Researcher: The target is homoserine dehydrogenase from Pseudomonadota: MEQQNIAIIGLGRVGAVFLERLLQLDKHGINIVCVAELKETSGRLLAQDNEVKIVDLAEMITISNEIEIIFDFTGDDKTRKTLRDKLALVNNHYTIVAPENIAKIIWAVMGNQIPFPDFHNEKGY

The starting nanobody, numbered sequentially along the chain, is: QVQLVESGGGLVQAGGSLRLSCAASGFDFSKYLMAWYRQAPGKEREWVAAIAAKTGTTKYADSVKGRFTISRDNAKNTVYLQMNSLKPEDTAVYYCYVLSAGEYWGQGTQVTVSA

Folding the sequences together gives this model.
């Protein structure tokens, strides 16, 4: 595969950092299909400012056949279960739902000296 | 090296106004979203307002809508927070924030609103 089609759910501090980093790359091999964020956050505004498609979960599921990996930064196990259940209902067994810990590993591999934000502090940021 | 330096905090009576400034250096200021956060004693840091880099679009927390205005001056590498109709609940340390290949925070400026 020459390009990885991804989506992001949750644009609190963690999701916003991840999105910003991706937007700063030359986008070799990564395409951001859509993002979902219910709250007014800096991450949601970042997505709007860069013309990244903002959707709700229902719309994300309807286009999930275009998405290889969904990064879930909500920190909510119920959201991840709901995503997997809804994907199964539309007969999508190939889209990967990646929890926050996968992004933490990616961040570490990238050699960043700045700590990855802690999900446990997402209230208010 | 990214540096953010807040100023303009102080003691003000309820109903009063303050204007916070955040001088930025060490990065291409015009390319990045800027925001203000605040933290009251014993509470978690909370988002207050943000201003987009490309469009200049502003967003505000519900608790400050209509009272606070965020703005930026790219020629001065400075982001501002105009705070009007201040309430005792607005008492906090206010932090400047930039989202630039990571999170960067200023040292904070104290705002105290007396009854």
């Amino acid at each position: 595969m020459e390009q990885q089609n991804i989506a992001i759910i949750g644009l609190g501090r963690v999701g916003a950092v991840f999105l910003e980093r991706l937007l700063q790359l030359d986008k070799h091999g990564i395409n951001i299909v859509c993002v979902a964020e219910l709250k007014e956050t800096s991450g949601r505004l970042l997505a709007q400012d860069n013309e990244v498609k903002i959707v709700d979960l229902a719309e994300m599921i309807t286009i999930s056949n275009e998405i290889e990996i969904i990064f879930d930064f909500t920190g909510d196990d119920k959201t991840r279960k709901t995503l997997r259940d809804k994907l199964a209902l539309v007969n999508n067994h190939y889209t990967i739902v990646a929890p926050e810990n996968i992004a933490k590993i990616i961040w570490a591999v990238m050699g960043n000296q700045i700590p990855f934000p802690d999900f446990h502090n997402e209230k208010g940021y | 090296q990214v540096q953010l330096v807040e100023s303009g905090g102080g003691l003000v009576q309820a109903g009063g106004s303050l204007r916070l400034s955040c001088a930025a250096s060490g990065f291409d200021f015009s390319k990045y979203l800027m925001a203000w956060y605040r933290q009251a004693p014993g509470k978690e840091r909370e988002w207050v307002a943000a201003i987009a880099a490309k469009t200049g679009t502003t967003k505000y927390a519900d608790s400050v809508k209509g009272r606070f205005t965020i703005s930026r001056d790219n020629a001065k590498n400075t982001v501002y927070l105009q705070m009007n109709s201040l309430k005792p609940e607005d008492t906090a340390v206010y932090y400047c924030y930039v989202l630039s290949a990571g999170e960067y925070w200023g040292q904070g400026t104290q705002v105290t609103v007396s009854a």

All structures and binding effects here are computed rather than measured.

Ala53, in the binder's CDR2, hydrogen-bonds through its backbone to target Asp49. Is any binding penalty predicted from Ala53Val?

Modeller: None, and no bonus either, so the starting design remains the incumbent. Valine keeps the bond to Asp49 and adds nothing, probably because a main-chain contact depends little on the side chain.

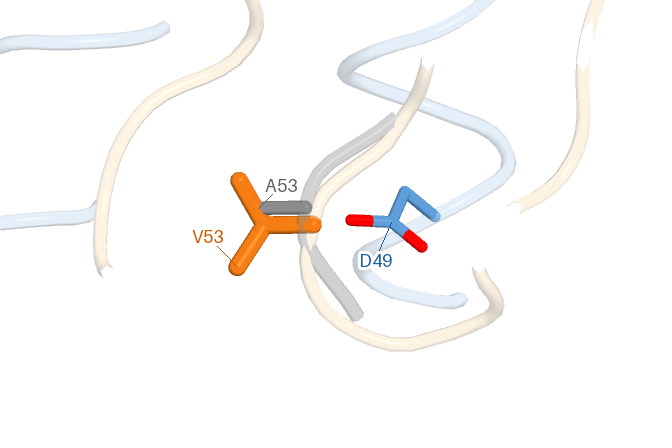
Ala53Val beside target Asp49, with the old side chain gray, the new one orange and target residues blue. Here and below, any dashes link polar atoms that lie close in one sampled model; the text follows the consensus of the predictions, so the two can differ.

Researcher: In CDR2, Ala50 grazes target Ser42 and Leu45, Ala53 bonds to Asp49, and Lys54 to Asp49 and Asn50. In CDR3, Ala101's backbone bonds to target Glu20. Does Ala50Asn + Ala53Tyr + Lys54Arg + Ala101Tyr improve predicted binding over the incumbent?

Modeller: No, it declines sharply. Yet Asn50 of the binder packs on target Leu45, Tyr53 reaches target Leu46 and Asn50, Arg54 keeps the lysine's bonds, and Tyr101 adds target Arg21 and Ile114. Binder Leu33 does lose target Ser42, but the contacts don't explain so large a drop.

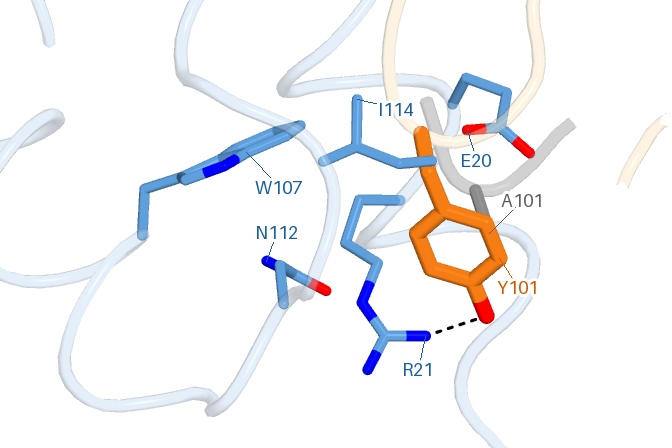
Ala101Tyr with target Glu20, Arg21, Trp107, Asn112 and Ile114.

Researcher: Binder Ala52, in CDR2, rests against target Leu45 and Asp49. Would Ala52Gln be worth keeping for binding?

Modeller: No, predicted binding falls steeply, and the mutant has no reliable placement on the target. Alanine's methyl group probably fills a tight space against that helix, leaving no room for glutamine.

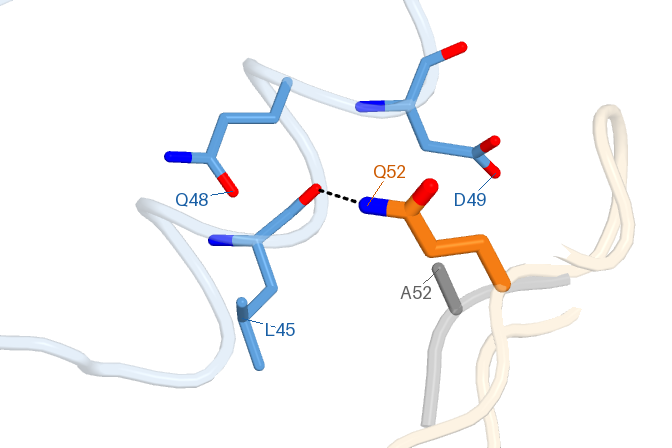
Ala52Gln with target Leu45, Gln48 and Asp49.

Researcher: Say whether Ala52Lys, replacing the same methyl beside target Leu45 and Asp49, is expected to hurt or help binding.

Modeller: It hurts badly, again leaving the predicted pose uncertain. Lysine could in principle pair with Asp49, but size seems to matter more than charge here.

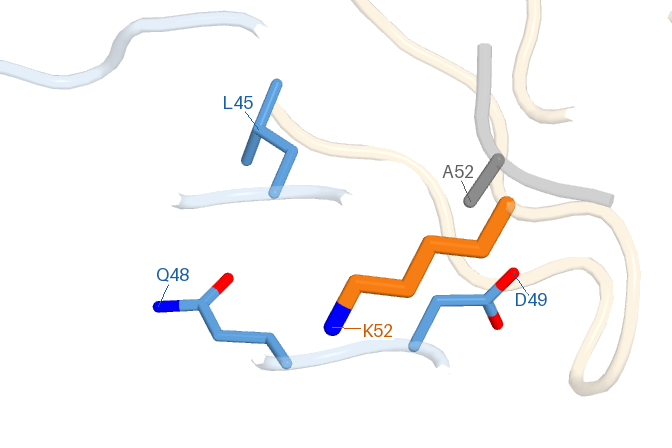
Ala52Lys with target Leu45, Gln48 and Asp49.

Researcher: Binder Ala52, Thr57 and Lys59 in CDR2 all lean on target Leu45, while Ser100 in CDR3 brushes target Glu20. Does Ala52Phe + Thr57Leu + Lys59Asp + Ser100Lys disrupt the predicted association?

Modeller: Yes, severely, and no trustworthy pose emerges. Phenylalanine may crowd position 52, and Asp59 would bring negative charge near target Glu40, but neither effect is isolated.

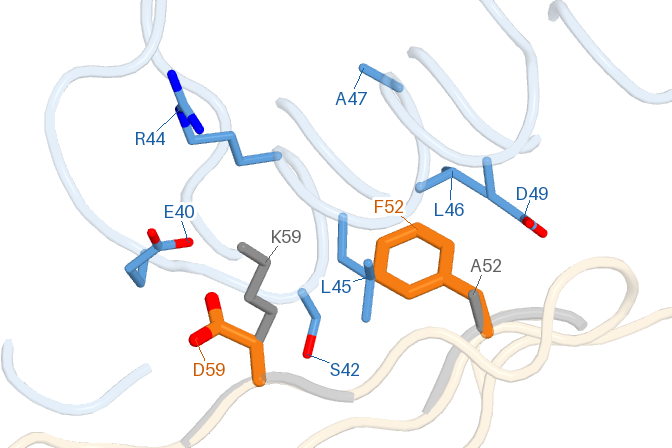
Ala52Phe and Lys59Asp, laid onto the earlier design's pose, with target Glu40, Ser42, Leu45 and Asp49.

Researcher: In CDR1, Tyr32 packs on target Glu20 and Gln24, and Leu33 on Ser42, Leu45 and Leu46. Binder Ala50 grazes target Ser42 and Leu45, and Lys54 bonds to target Asp49 and Asn50. Any predicted penalty from Tyr32Leu + Leu33Thr + Ala50Gly + Lys54Tyr?

Modeller: Yes, a heavy one, with no dependable pose. A short, polar threonine would cover the target's leucines less well than Leu33, though the other mutations could contribute as much.

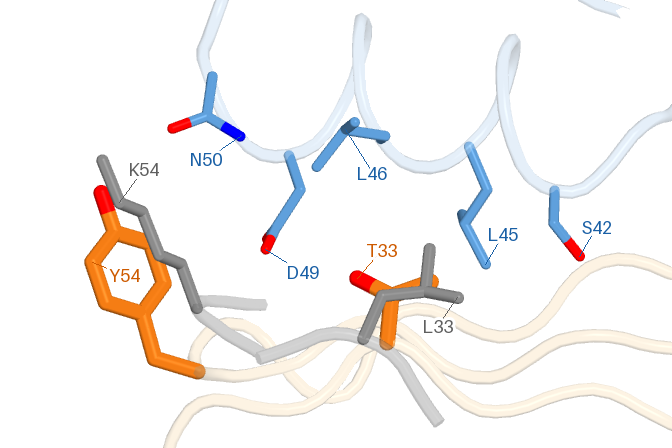
Leu33Thr and Lys54Tyr with target Ser42, Leu45, Leu46, Asp49 and Asn50.

Researcher: Binder Ala101 holds target Glu20 through its backbone. Compared with the incumbent, does Ala101Gly bind better in the predictions?

Modeller: Yes, and it becomes the incumbent. The bond to Glu20 stays. Binder Trp47 gains target Thr41 and binder Trp105 gains target Arg13, while Tyr32 eases off target Gln24. Glycine's flexibility may let CDR3 settle more comfortably against the helix.

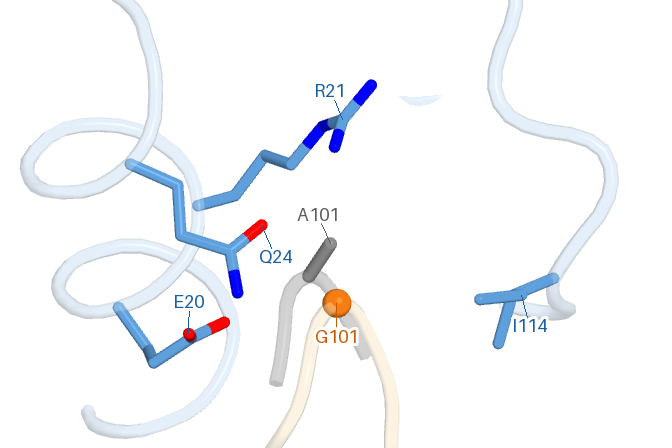
Ala101Gly with target Glu20, Arg21, Gln24 and Ile114.

Researcher: Binder Ala52 packs on target Leu45 and Asp49. In CDR3, Gly101 bonds to target Glu20, Gly102 skims Glu20 and Ile114, and Glu103 forms a salt bridge with Arg13 while touching Val17 and Pro117. Would Ala52Gly + Gly101Val + Gly102Leu + Glu103Gln be worth adopting?

Modeller: No, predicted binding declines. Val101 and Gln103 find hydrophobic contacts, including target Val17, but the Glu20 bond and the salt bridge vanish. Leu102 makes little contact, Gly52 hardly reaches the target, and Lys54 loses its bond to target Asn50. The new packing apparently cannot repay those losses.

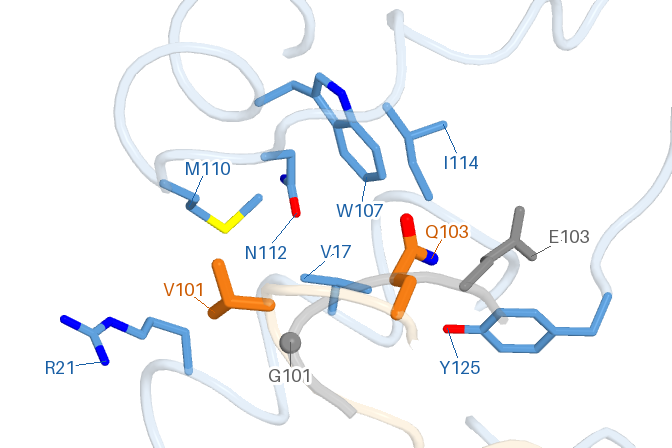
Glu103Gln and Gly101Val with target Val17, Arg21, Trp107, Met110 and Ile114.

Researcher: Leu99, in CDR3, lies against target Ala16, Val17 and Glu20. Say whether Leu99Ile hurts or helps.

Modeller: It helps predicted binding and joins Gly101 in the incumbent. Isoleucine touches the same residues, so the contacts alone don't explain the gain. Branching closer to the backbone may fit this largely nonpolar patch better or steady the loop.

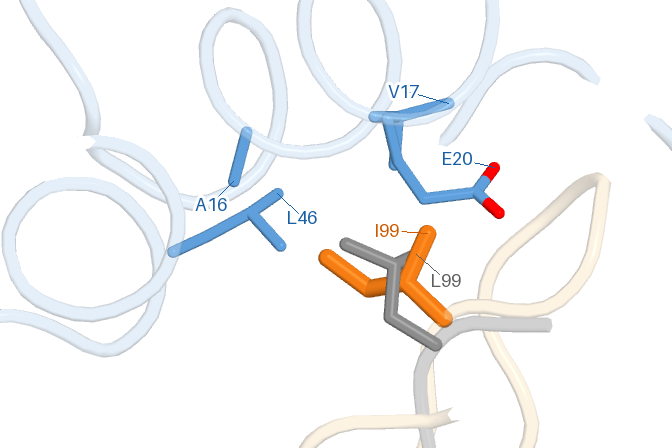
Leu99Ile with target Ala16, Val17, Glu20 and Leu46.

Researcher: Binder Asp28 makes no lasting contact, Ile99 covers target Ala16, Val17 and Glu20, Ser100 grazes Glu20 and Ile114, and Gly101 bonds to Glu20. Does Asp28Thr + Ile99Leu + Ser100Ala + Gly101Met disrupt association?

Modeller: Yes, it is predicted to weaken. Met101 keeps the backbone bond and adds target Arg21 and Gln24, while binder Trp105 loses target Arg13. The other mutated positions keep much the same contacts. Giving up both Ile99 and Gly101, each favorable when introduced, is the likeliest cause.

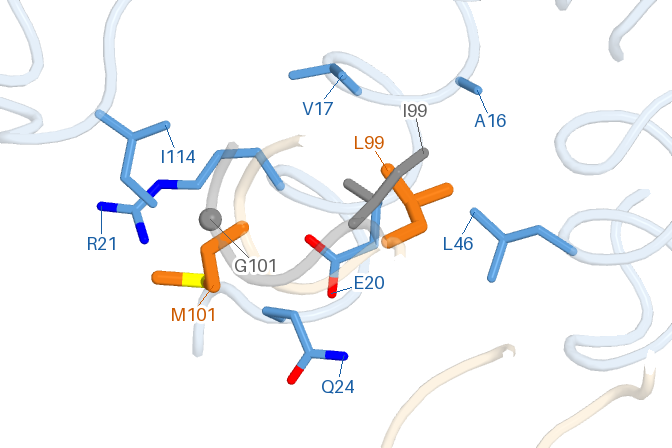
Ile99Leu and Gly101Met with target Ala16, Val17, Glu20, Arg21 and Gln24.

Researcher: Binder Ala53 still makes only its backbone bond to target Asp49. Any penalty from Ala53Ser?

Modeller: Neither a penalty nor a bonus is predicted, so the incumbent stands. The serine hydroxyl adds a hydrogen bond to Asp49, but it may merely replace bonds that both groups would make with water.

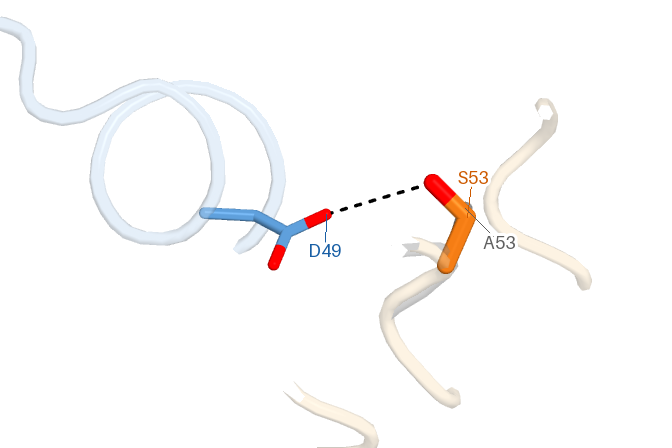
Ala53Ser beside target Asp49.

Researcher: Binder Ser100 has only glancing contact with target Glu20 and Ile114. Does Ser100Ala improve on the incumbent?

Modeller: No, predicted binding is on a par, and the incumbent stays. Alanine just brushes Glu20, which suggests the hydroxyl was doing little.

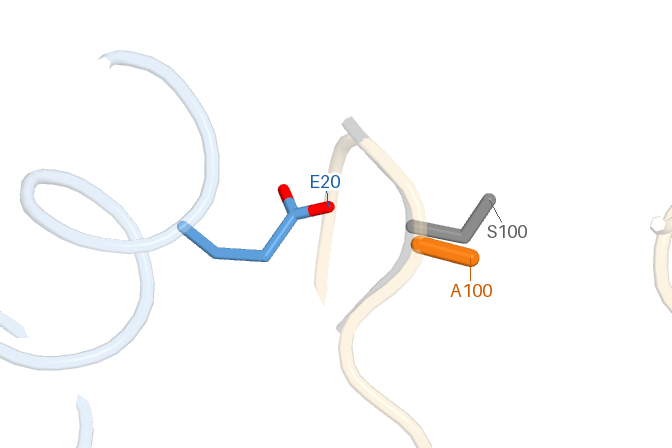
Ser100Ala beside target Glu20.

Researcher: Binder Ala53 bonds to target Asp49, Thr57 packs on Leu45, Tyr97 at the base of CDR3 grazes Arg13, and Ser100 grazes Glu20 and Ile114. Would Ala53Ser + Thr57Val + Tyr97Asn + Ser100Ala be worth keeping?

Modeller: Yes, predicted binding improves, and all four enter the incumbent. Ser53 adds its bond to Asp49, Val57 offers Leu45 a fully nonpolar side chain, Asn97 has no steady contact, and Ala100 stays peripheral. Binder Lys59 gains a salt bridge with target Glu40, and Glu103 trades target Val17 for a backbone bond to Pro115. Ser53 and Ala100 were neutral alone, which points to Val57, Asn97 or the combination.

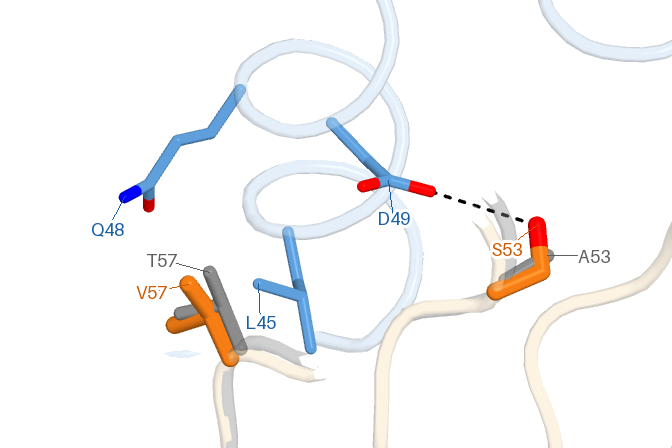
Thr57Val and Ala53Ser with target Leu45, Gln48 and Asp49.

Researcher: Binder Glu103 now pairs with target Arg13, bonds backbone to backbone with Pro115 and packs on Pro117. Say whether Glu103Asp hurts or helps.

Modeller: It hurts predicted binding. Aspartate keeps the salt bridge and backbone bond, but touches target Val17 instead of Pro117. Glutamate's extra methylene probably lets it reach the arginine while also lying against the proline.

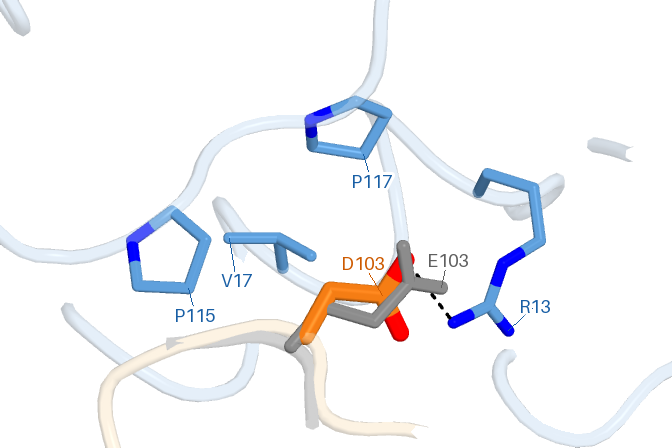
Glu103Asp with target Arg13, Val17, Pro115 and Pro117.

Researcher: Does Glu103Ile, at that same contact with target Arg13, Pro115 and Pro117, disrupt association?

Modeller: Yes, the predicted loss is large. Isoleucine packs on Arg13 and Val17 but makes neither the salt bridge nor the backbone bond. Binder Tyr37, Lys59 and Tyr104 also lose their packing on target Arg13, Glu40 and Pro115, respectively. Given the milder loss with aspartate, both charge and length seem to count.

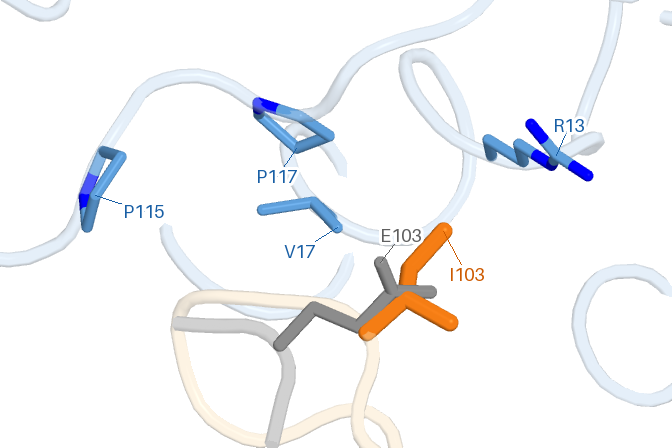
Glu103Ile with target Arg13, Val17, Pro115 and Pro117.

Researcher: Binder Tyr32 now only skims target Glu20 and Gln24, Ser53 and Thr55 hydrogen-bond to Asp49, and Ile99 covers Ala16, Val17 and Glu20. Any penalty from Tyr32Ala + Ser53Leu + Thr55Ala + Ile99Lys?

Modeller: Yes, a large predicted one, and the pose becomes unreliable. The mutant removes the hydroxyls facing Asp49 and puts a charge against a mostly nonpolar patch. Either could matter, but their effects cannot be separated.

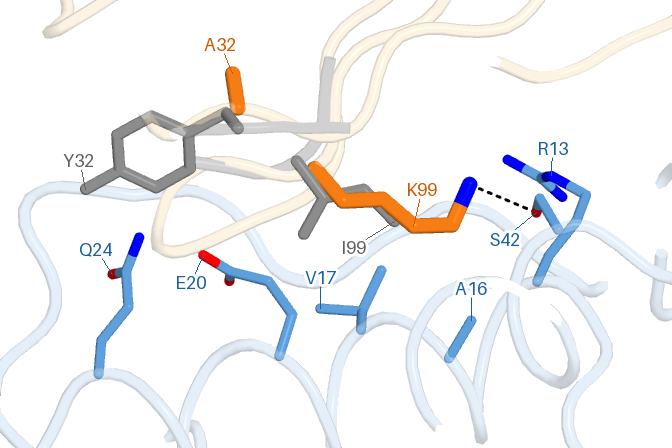
Ile99Lys and Tyr32Ala with target Ala16, Val17, Glu20 and Gln24.

Researcher: Binder Lys59 packs on target Leu45 and Glu40 and forms a salt bridge with the latter. Does Lys59Trp bind better than the incumbent?

Modeller: No, predicted binding is far poorer, with no convincing pose. Tryptophan cannot pair with the glutamate, and its rigid rings may not fit where a flexible lysine does.

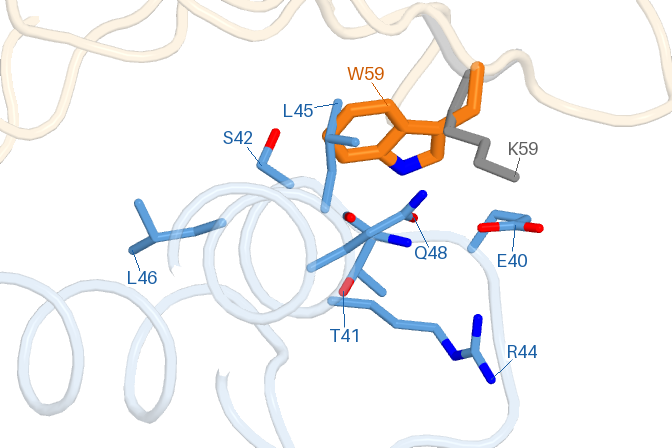
Lys59Trp, laid onto the earlier design's pose, with target Glu40, Thr41, Ser42 and Leu45.

Researcher: Which design is best overall?

Modeller: The incumbent, carrying Ala53Ser + Thr57Val + Tyr97Asn + Leu99Ile + Ser100Ala + Ala101Gly. It has a confidently modelled interface and far better predicted binding than the start: QVQLVESGGGLVQAGGSLRLSCAASGFDFSKYLMAWYRQAPGKEREWVAAIASKTGVTKYADSVKGRFTISRDNAKNTVYLQMNSLKPEDTAVYYCNVIAGGEYWGQGTQVTVSA

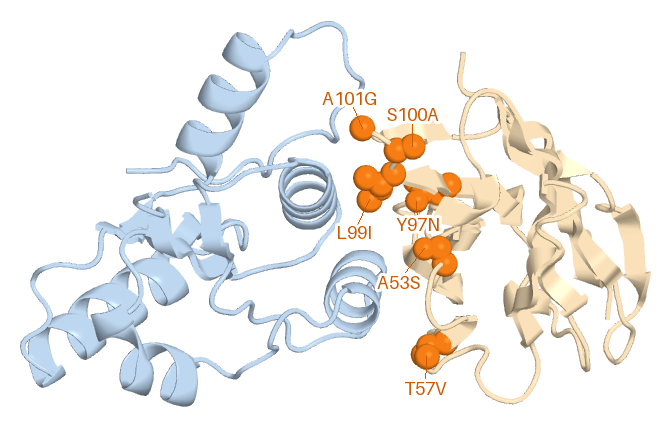
The whole final complex, with the target pale blue, the binder pale orange and side chains that differ from the start as orange spheres.

Researcher: What does this target want from a binder?

Modeller: The predictions favor a close fit on two helices. Around target Leu45, they favor nonpolar packing from binder Leu33, Val57 and a small Ala52. The backbone of binder residues 53 to 55 holds target Asp49, with some freedom of side chain at 53. Binder Lys59 supplies a positive partner for target Glu40, beside framework Trp47 bonding to target Ser42.

On the other helix, they favor isoleucine at 99 against target Ala16 and Val17, glycine at 101 with its backbone bonded to target Glu20 and Arg21, and a full-length glutamate at 103 for target Arg13. Position 100 accepts serine or alanine.

They disfavor long side chains at 52, tryptophan at 59, and a shorter or uncharged residue at 103. Every mutant with a larger residue than alanine at 101 also fared worse, though always alongside other mutations, so extra contacts alone are a poor guide to predicted binding.